Side-chain substitutions in a minibinder against human C11orf68

The target is the human UPF0696 protein C11orf68: EDGFTAEHLAAEAMAADMDPWLVFDARTTPATELDAWLAKYPPSQVTRYGDPGSPNSEPVGWIAVYGQGYSPNSGDVQGLQAAWEALQTSGRPITPGTLRQLAITHHVLSGKWLMHLAPGFKLDHAWAGIARAVVEGQLQVAKVSPRAKEGGRQVICVYTDDFTDRLGVLEADSAIRAAGIKCLLTYKPDVYTYLGIYRANRWHLCPTLYESRFQLGGSARGSRVLDRANNVELT

The starting design is a helical minibinder of 103 residues: GSRELKREVRELILKAWLLIFKAMELADKGDVSEAIQVLREAADLFQEAAKLAQKAGDPEMAIKALEMAAWVLEWIAKLLERQGKPDEAKQAKERAEQIKEKE

Computed backbone of the complex, before any changes:
Amino acid sequence: EDGFTAEHLAAEAMAADMDPWLVFDARTTPATELDAWLAKYPPSQVTRYGDPGSPNSEPVGWIAVYGQGYSPNSGDVQGLQAAWEALQTSGRPITPGTLRQLAITHHVLSGKWLMHLAPGFKLDHAWAGIARAVVEGQLQVAKVSPRAKEGGRQVICVYTDDFTDRLGVLEADSAIRAAGIKCLLTYKPDVYTYLGIYRANRWHLCPTLYESRFQLGGSARGSRVLDRANNVELT
Amino acid sequence: GSRELKREVRELILKAWLLIFKAMELADKGDVSEAIQVLREAADLFQEAAKLAQKAGDPEMAIKALEMAAWVLEWIAKLLERQGKPDEAKQAKERAEQIKEKE
């Protein structure tokens, strides 16, 4: 149903965060075991609720790969939320710069590149490329949604540790492209999620900070990146 | 059976998250009293989900659902303080603390 898409998908993602994850953790697992793990748990076949015939018998919220350098983000989310509430009552203008400063002050700096792919070989191939890039150290951490019972596109999230570090975000985009990914990518800082700021908000904030489009040719970058907040091409 | 109960748990959790998003929208519009009412329903759904998760043999989900209920109740308390209702805010905080102690 038409009113079912954005809000329901967001709720499903939050509920998935609460279920167990299937994780390949390069900090504790040898890289030589990655290919077997990928073959055992292709995202097009791992089911959200443990359907009969799937490789998992229990619900799975996300499939994830952690790189050698992965460190869990321990930013001050409670302090961030409190400062946000105080700011809303202060009368001061709320702008993208306001959110950036709150994120810096409270060390909630993570963000993610997102890609949406239909279930099947292309999704499994893209995920395998991303997972290898994480284990090899070009990326830090990634996750992919399992197959939903009803079907539809699945999402791969590739995290970066600091959305204010533009060069680091662009380097992650380049590493994604080097893994052979040609679809549209969008980048969203986690601070917007923790503050409940989605596409439709009264401050007209844009939670999608960047868009990346594959660019055919000999360019060393391999993509064209647009800054959505300022409508400015960065590449 | 156990599989059916685990599915019901996920349905309750999904409903609770939809109510959270509705409450965020209501609070953004200034409809704070209605947002609080919707959040109370979300907290109740998380607690119901926790009870069913325990019955289904999923104690880790039960703990996570209780943590969400407590988080929602703490949010309710903050909204009540903004409305100048500190006694009601204290009651919501106490309910949240009781839930945390069960962990």
């Amino acid at each position: 149903e038409d009113g079912f898409t954005a809000e329901h998908l967001a709720a499903e993602a939050m509920a998935a965060d609460m279920d167990p994850w299937l994780v390949f953790d390069a900090r504790t697992t040898p890289a030589t075991e990655l290919d077997a793990w990928l073959a055992k748990y292709p995202p097009s076949q791992v089911t959200r609720y443990g359907d009969p015939g799937s490789p998992n018998s229990e619900p799975v919220g996300w499939i994830a790969v952690y790189g050698q350098g992965y460190s869990p983000n321990s930013g001050d989310v409670q302090g961030l939320q409190a400062a946000w509430e105080a700011l809303q009552t202060s009368g001061r203008p709320i702008t993208p710069g306001t959110l950036r400063q709150l994120a810096i002050t409270h060390h909630v700096l993570s963000g993610k590149w997102l890609m949406h792919l239909a279930p099947g070989f292309k999704l499994d191939h893209a995920w395998a490329g991303i997972a290898r890039a994480v284990v090899e150290g070009q990326l830090q951490v990634a996750k992919v949604s399992p197959r939903a019972k009803e079907g539809g596109r699945q999402v791969i999230c590739v995290y970066t540790d600091d959305f204010t570090d533009r060069l680091g975000v662009l380097e992650a985009d380049s590493a994604i492209r080097a893994a052979g990914i040609k679809c549209l990518l969008t980048y969203k800082p986690d601070v917007y999620t923790y503050l409940g700021i989605y596409r439709a908000n009264r401050w007209h904030l844009c939670p999608t900070l960047y868009e990346s489009r594959f660019q055919l040719g000999g360019s060393a970058r391999g993509s064209r990146v647009l800054d959505r907040a300022n409508n400015v091409e960065l590449t | 059976g156990s599989r059916e109960l685990k599915r019901e748990v996920r349905e309750l959790i999904l409903k609770a998250w939809l109510l959270i998003f509705k409450a965020m929208e209501l609070a953004d519009k200034g409809d704070v009293s209605e947002a609080i009412q919707v959040l109370r329903e979300a907290a109740d759904l998380f607690q119901e989900a926790a009870k069913l998760a325990q019955k289904a043999g999923d104690p880790e989900m039960a703990i996570k659902a209780l943590e969400m209920a407590a988080w929602v109740l703490e949010w309710i308390a903050k909204l009540l303080e903004r409305q100048g209702k500190p006694d009601e805010a204290k009651q919501a905080k106490e309910r949240a603390e009781q839930i945390k102690e069960k962990e």

All structures and binding effects described here are computed predictions, and none is an experimental observation.

The binder's first helix lays I13, L14, W17, L18 and F21 along the target helix bearing H8, A11, M14, A15 and M18. Binder K6 and R10 form salt bridges with target E58 and D19, respectively, while binder D28 reaches the target loop at R202. From the second and third helices, F46, M61, K64 and M68 gather around target M18, and binder R82 rests against target E85.

Trial 1 makes M68->F in the third helix, and the predicted effect on binding is a probable wash. Methionine and phenylalanine both lie against target M18, so either hydrophobic side chain seems adequate. The starting design is retained.

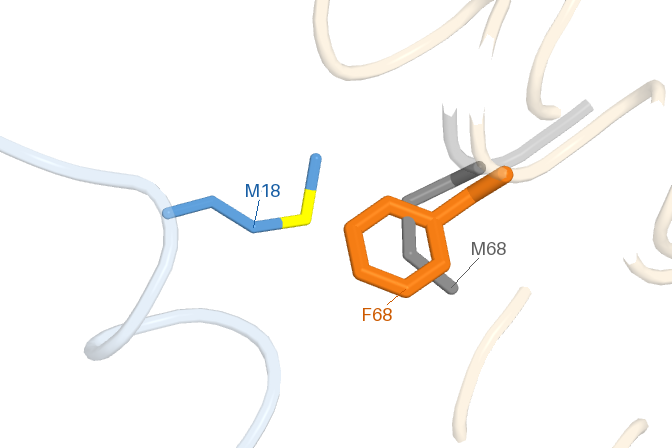
M68->F beside target M18, with the old side chain in gray, the new one in orange and the target in blue. Here and below, any dashes link polar atoms that lie close in one sampled model; the text goes by what most predictions agree on, which may be fewer bonds.

In trial 2, under K78->M, interaction with the target is predicted to be slightly favoured. The lysine, on the third helix, only grazes target E85, whereas methionine settles against target A82, a plausible match between nonpolar groups. Binder R82 also gains a hydrogen bond to the backbone of target E85. The substitution is kept.

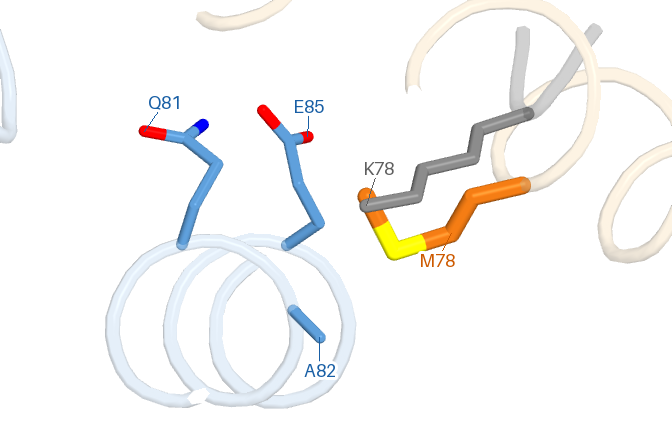
K78->M with target Q81, A82 and E85.

For the binder of trial 3, carrying F46->M and M78->R, modelled association is slightly favoured over the best design so far. Position 46 stays against target M18. Arginine at 78 preserves the contact with target A82 and adds a salt bridge to target E85, suggesting that it combines packing and charge pairing as the original lysine does not. Both substitutions are carried forward, although their contributions cannot be separated.

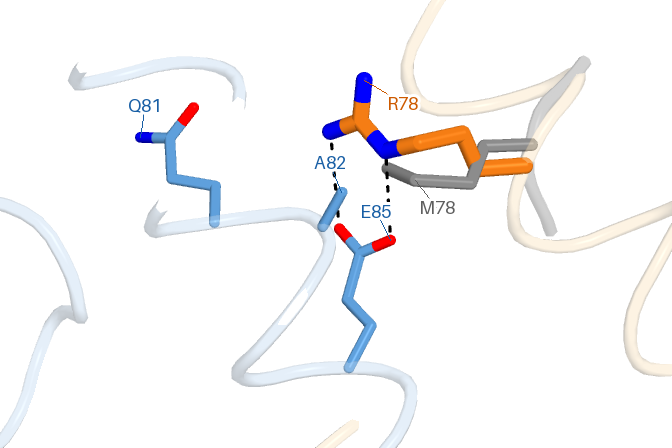
M78->R with target Q81, A82 and E85.

Once R7->Q and M46->F are made in trial 4, the binder is expected to grip the target about as tightly as the best design so far. Neither residue at position 7 holds a lasting contact here, and both at 46 meet target M18. Elsewhere, some contacts form and others lapse. Neither substitution is kept.

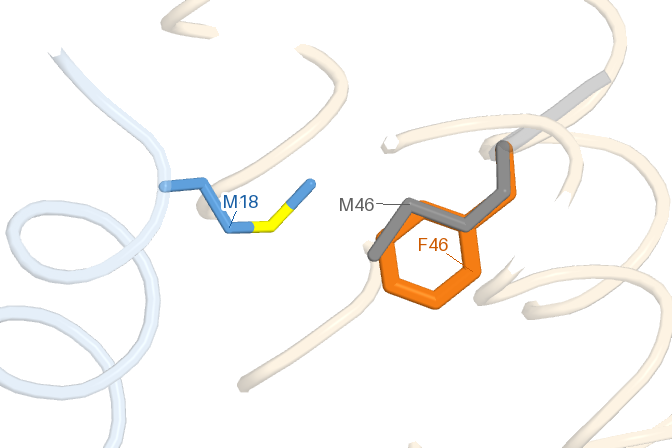
M46->F beside target M18.

Trial 5 pairs F21->Y with D28->Y in the first helix, a probable impairment of predicted binding. Tyrosine at 21 keeps the phenylalanine's contacts and adds target G196. At 28, the aspartate's hydrogen bond to target Q88 gives way to bonds with target W84 and the L195 backbone, along with broader packing. These richer contacts do not explain the decline, though burying a hydroxyl or accommodating a bulky ring may carry a cost. The pair is discarded.

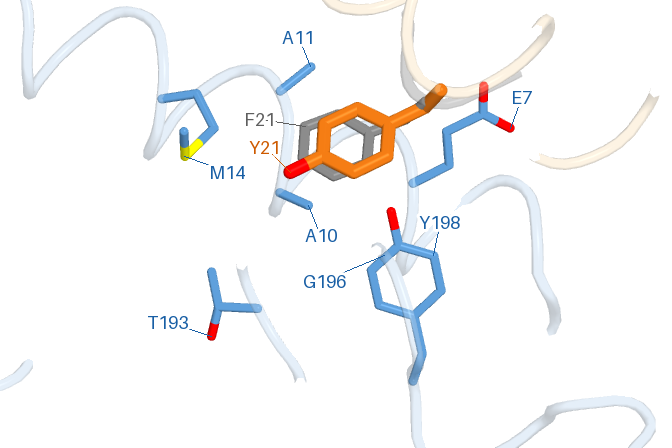
F21->Y among target residues including E7, A10, A11, M14, G196 and Y198.

In trial 6, under M46->F and E67->Q, the computed interaction is essentially unaffected. Phenylalanine again takes methionine's place against target M18, and position 67, on the third helix, has no stable target partner with or without its charge. Position 46 appears to accept either side chain. The design from trial 3 stands.

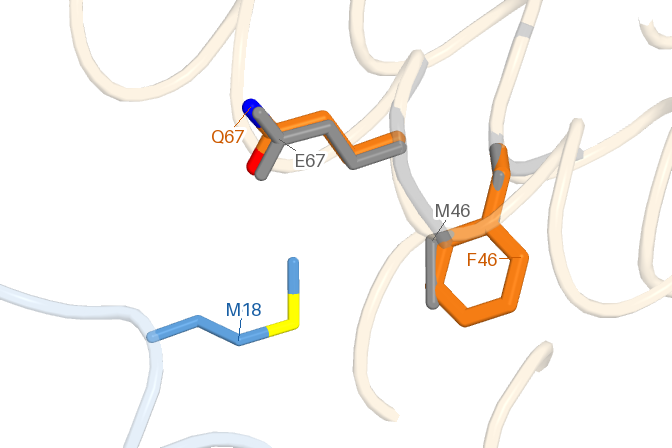
M46->F and E67->Q, shown with target M18.

For the binder of trial 7, carrying K6->N and D28->L, predicted association is disfavoured relative to the best design so far. The short, neutral asparagine forfeits the salt bridge to target E58. Leucine at 28 still touches target W203 and keeps the backbone bond to target R202, but cannot hydrogen-bond to target Q88. Either polar loss could be responsible, and both substitutions are dropped.

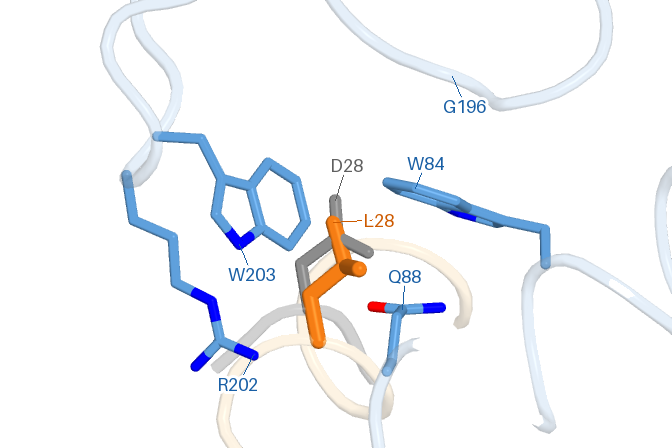
D28->L with target W84, Q88, G196, R202 and W203.

Once M46->F and W71->F are made in trial 8, the binder is predicted to grip slightly more tightly than the best design so far. Position 71, on the third helix, remains against target Q81 but loses its hydrogen bond there. Position 46 still meets target M18, and binder R3 picks up target P52. The contacts offer no clear reason for the gain. Both substitutions are adopted.

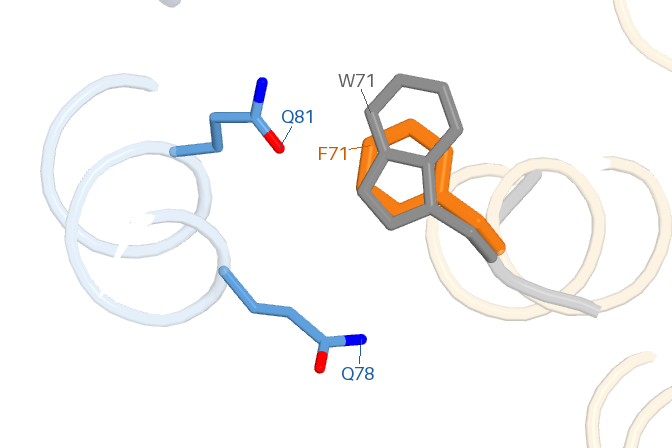
W71->F near target Q78 and Q81.

Trial 9 combines F21->L, E74->Q and W75->H, and the prediction is a large impairment. Beforehand, binder F21 nestles among target A10, A11, M14 and Y198, while binder E74 and W75 hydrogen-bond to target Q78 and E85, respectively. The variant cannot be placed reliably on the target, so its contacts are unknown. Loss of the ring at 21 is a plausible cause, but is not isolated. Nothing is carried forward.

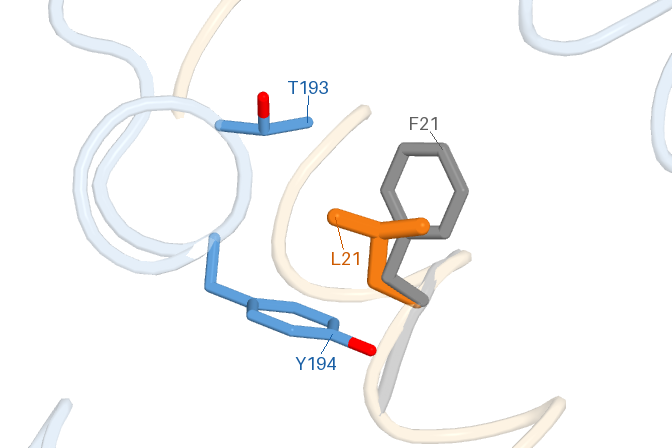
F21->L with target T193 and Y194, the previous binder superimposed on the variant's pose.

In trial 10, under E11->Y and F71->W, the modelled interaction is strongly disfavoured. Before the change, binder E11 on the first helix has no persistent target contact, and F71 lies against target Q81. Afterwards no dependable binding arrangement emerges. Earlier designs accommodate W71, which casts suspicion on the tyrosine or the combination, though the contacts supply no mechanism. Both are rejected.

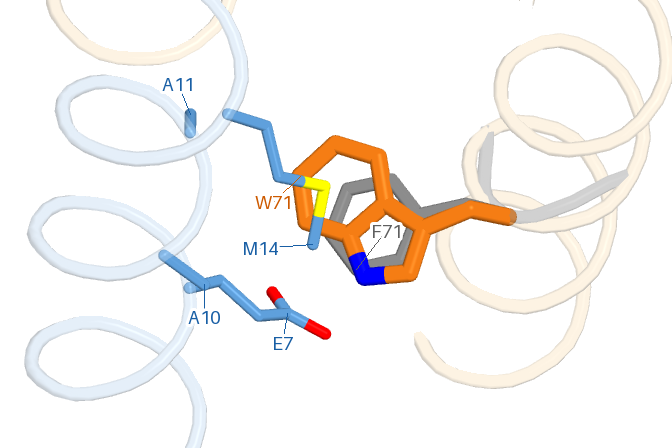
F71->W with target E7, A10, A11 and M14, the previous binder superimposed on the variant's pose.

For the binder of trial 11, carrying R10->W, W17->F, M24->Y, M61->L and M68->L, computed association is disfavoured relative to the best design so far. The binder sits differently on the target. Position 10 exchanges its salt bridge with target D19 for contact with target G3 and F4, and position 17 moves from target A11, M14, A15 and M18 to target F4, E7 and H8. Both new leucines leave target M18, which binder Y24 now touches while hydrogen-bonding to target D17. The original side chains may collectively set the helix's alignment, and they are retained.

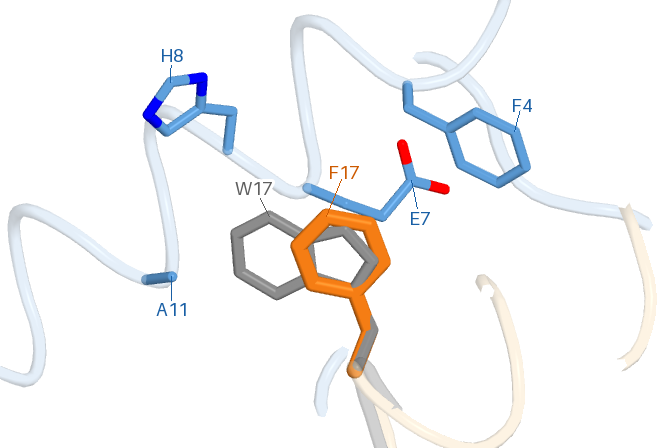
W17->F with target F4, E7, H8 and A11, the previous binder superimposed on the variant's pose.

Once F71->W and E74->Q are made in trial 12, the expected grip is about as tight as that of the best design so far. Tryptophan regains its hydrogen bond to target Q81, and glutamine preserves the bond to target Q78, which evidently needs no charge. This tolerance suggests that the other substitutions matter more in trials 9 and 10. The design from trial 8 stands.

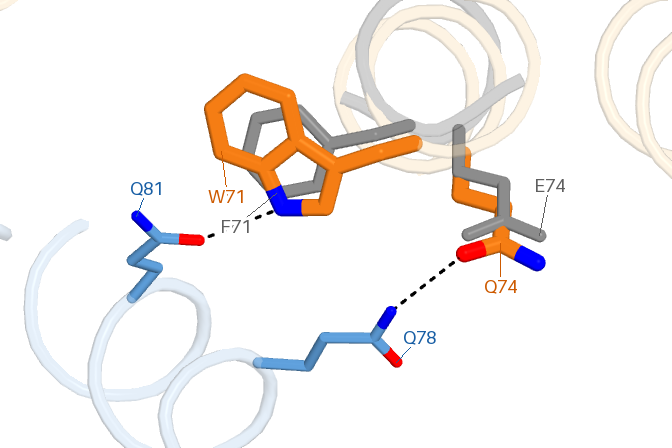
F71->W and E74->Q near target Q78 and Q81.

Trial 13 introduces D28->N, P59->T, F71->M, P86->T and E103->D, a probable slight improvement in predicted binding. Asparagine at 28 retains the contacts with target Q88, R202 and W203, and adds hydrogen bonds to target W84 and the backbone of target L195 and G196. An amide can donate as well as accept hydrogen bonds, which may suit this site better than a carboxylate. Methionine at 71 leaves target Q81 and only brushes target Q78, while binder positions 59, 86 and 103 make no sustained contact. All are kept, with no single substitution shown to be responsible.

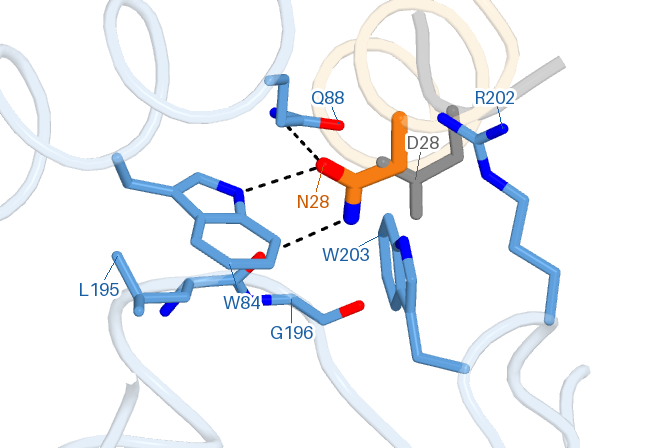
D28->N among target W84, Q88, L195, G196, R202 and W203.

In trial 14, under T59->E and M71->W, the interaction is predicted to be largely unaffected. Position 59 remains without a target partner, and tryptophan merely skims target Q81. Binder R82 gains a salt bridge to target E85 but loses its hydrogen bond to target T89, and binder N28 loses its backbone bond to target R202. Gains and losses may cancel, and the pair is not adopted.

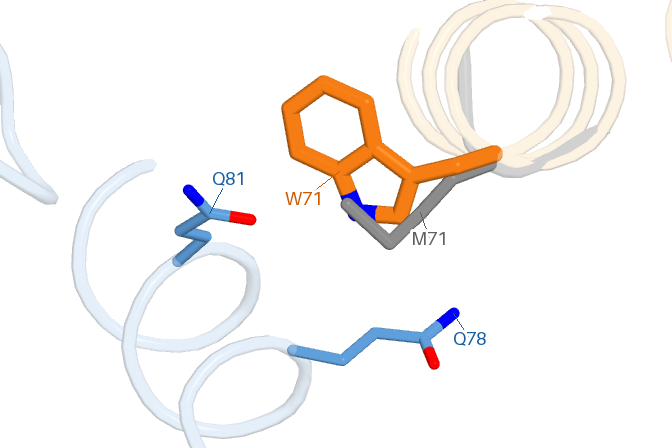
M71->W with target Q78 and Q81.

For the binder of trial 15, carrying T59->D, K85->N and T86->E, modelled association is on par with the best design so far. These positions lie in the third helix, the following loop and the fourth helix, and none engages the target steadily before or after, which may explain the indifference to added negative charge. They are not kept.

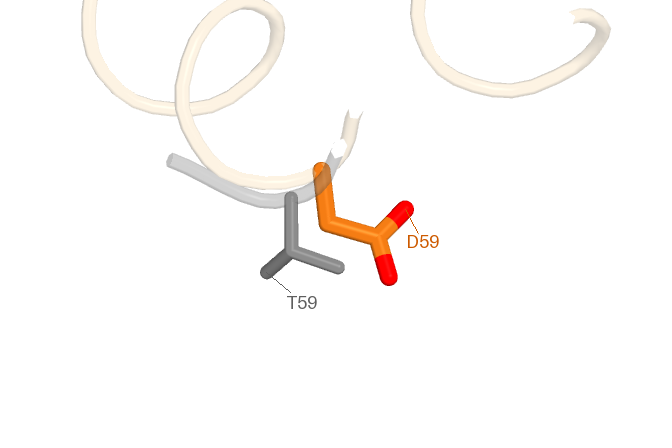
T59->D, with no target residue near enough to appear.

The best design overall is that of trial 13: GSRELKREVRELILKAWLLIFKAMELANKGDVSEAIQVLREAADLFQEAAKLAQKAGDTEMAIKALEMAAMVLEWIARLLERQGKTDEAKQAKERAEQIKEKD

It differs from the start by D28->N, P59->T, W71->M, K78->R, P86->T and E103->D. Although each accepted step is slight, its predicted binding is far better than the starting design's, and its interface is modelled with confidence.

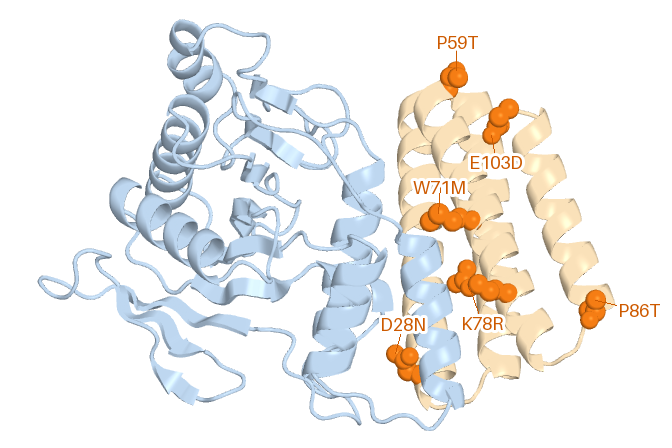
The whole final complex, with the target in pale blue, the binder in pale orange and the side chains that differ from the start as orange spheres.

The predictions favour a binder that covers the target helix from H8 to M18 with a hydrophobic face, here I13, L14, L18 and the aromatic W17 and F21, and encloses target M18 with nonpolar side chains at 46, 61 and 68. Methionine and phenylalanine both appear to serve at 46 and 68. Around this core the predictions favour positive side chains at 6, 10 and 78, opposite target E58, D19 and E85, and a small polar residue such as asparagine at 28. Position 71 seems permissive. The changes to avoid, each tested only in combination, are bulky or nonpolar residues at 28, replacement of F21, tyrosine at 11, loss of the salt bridges at 6 and 10, and wholesale remodelling of the hydrophobic face.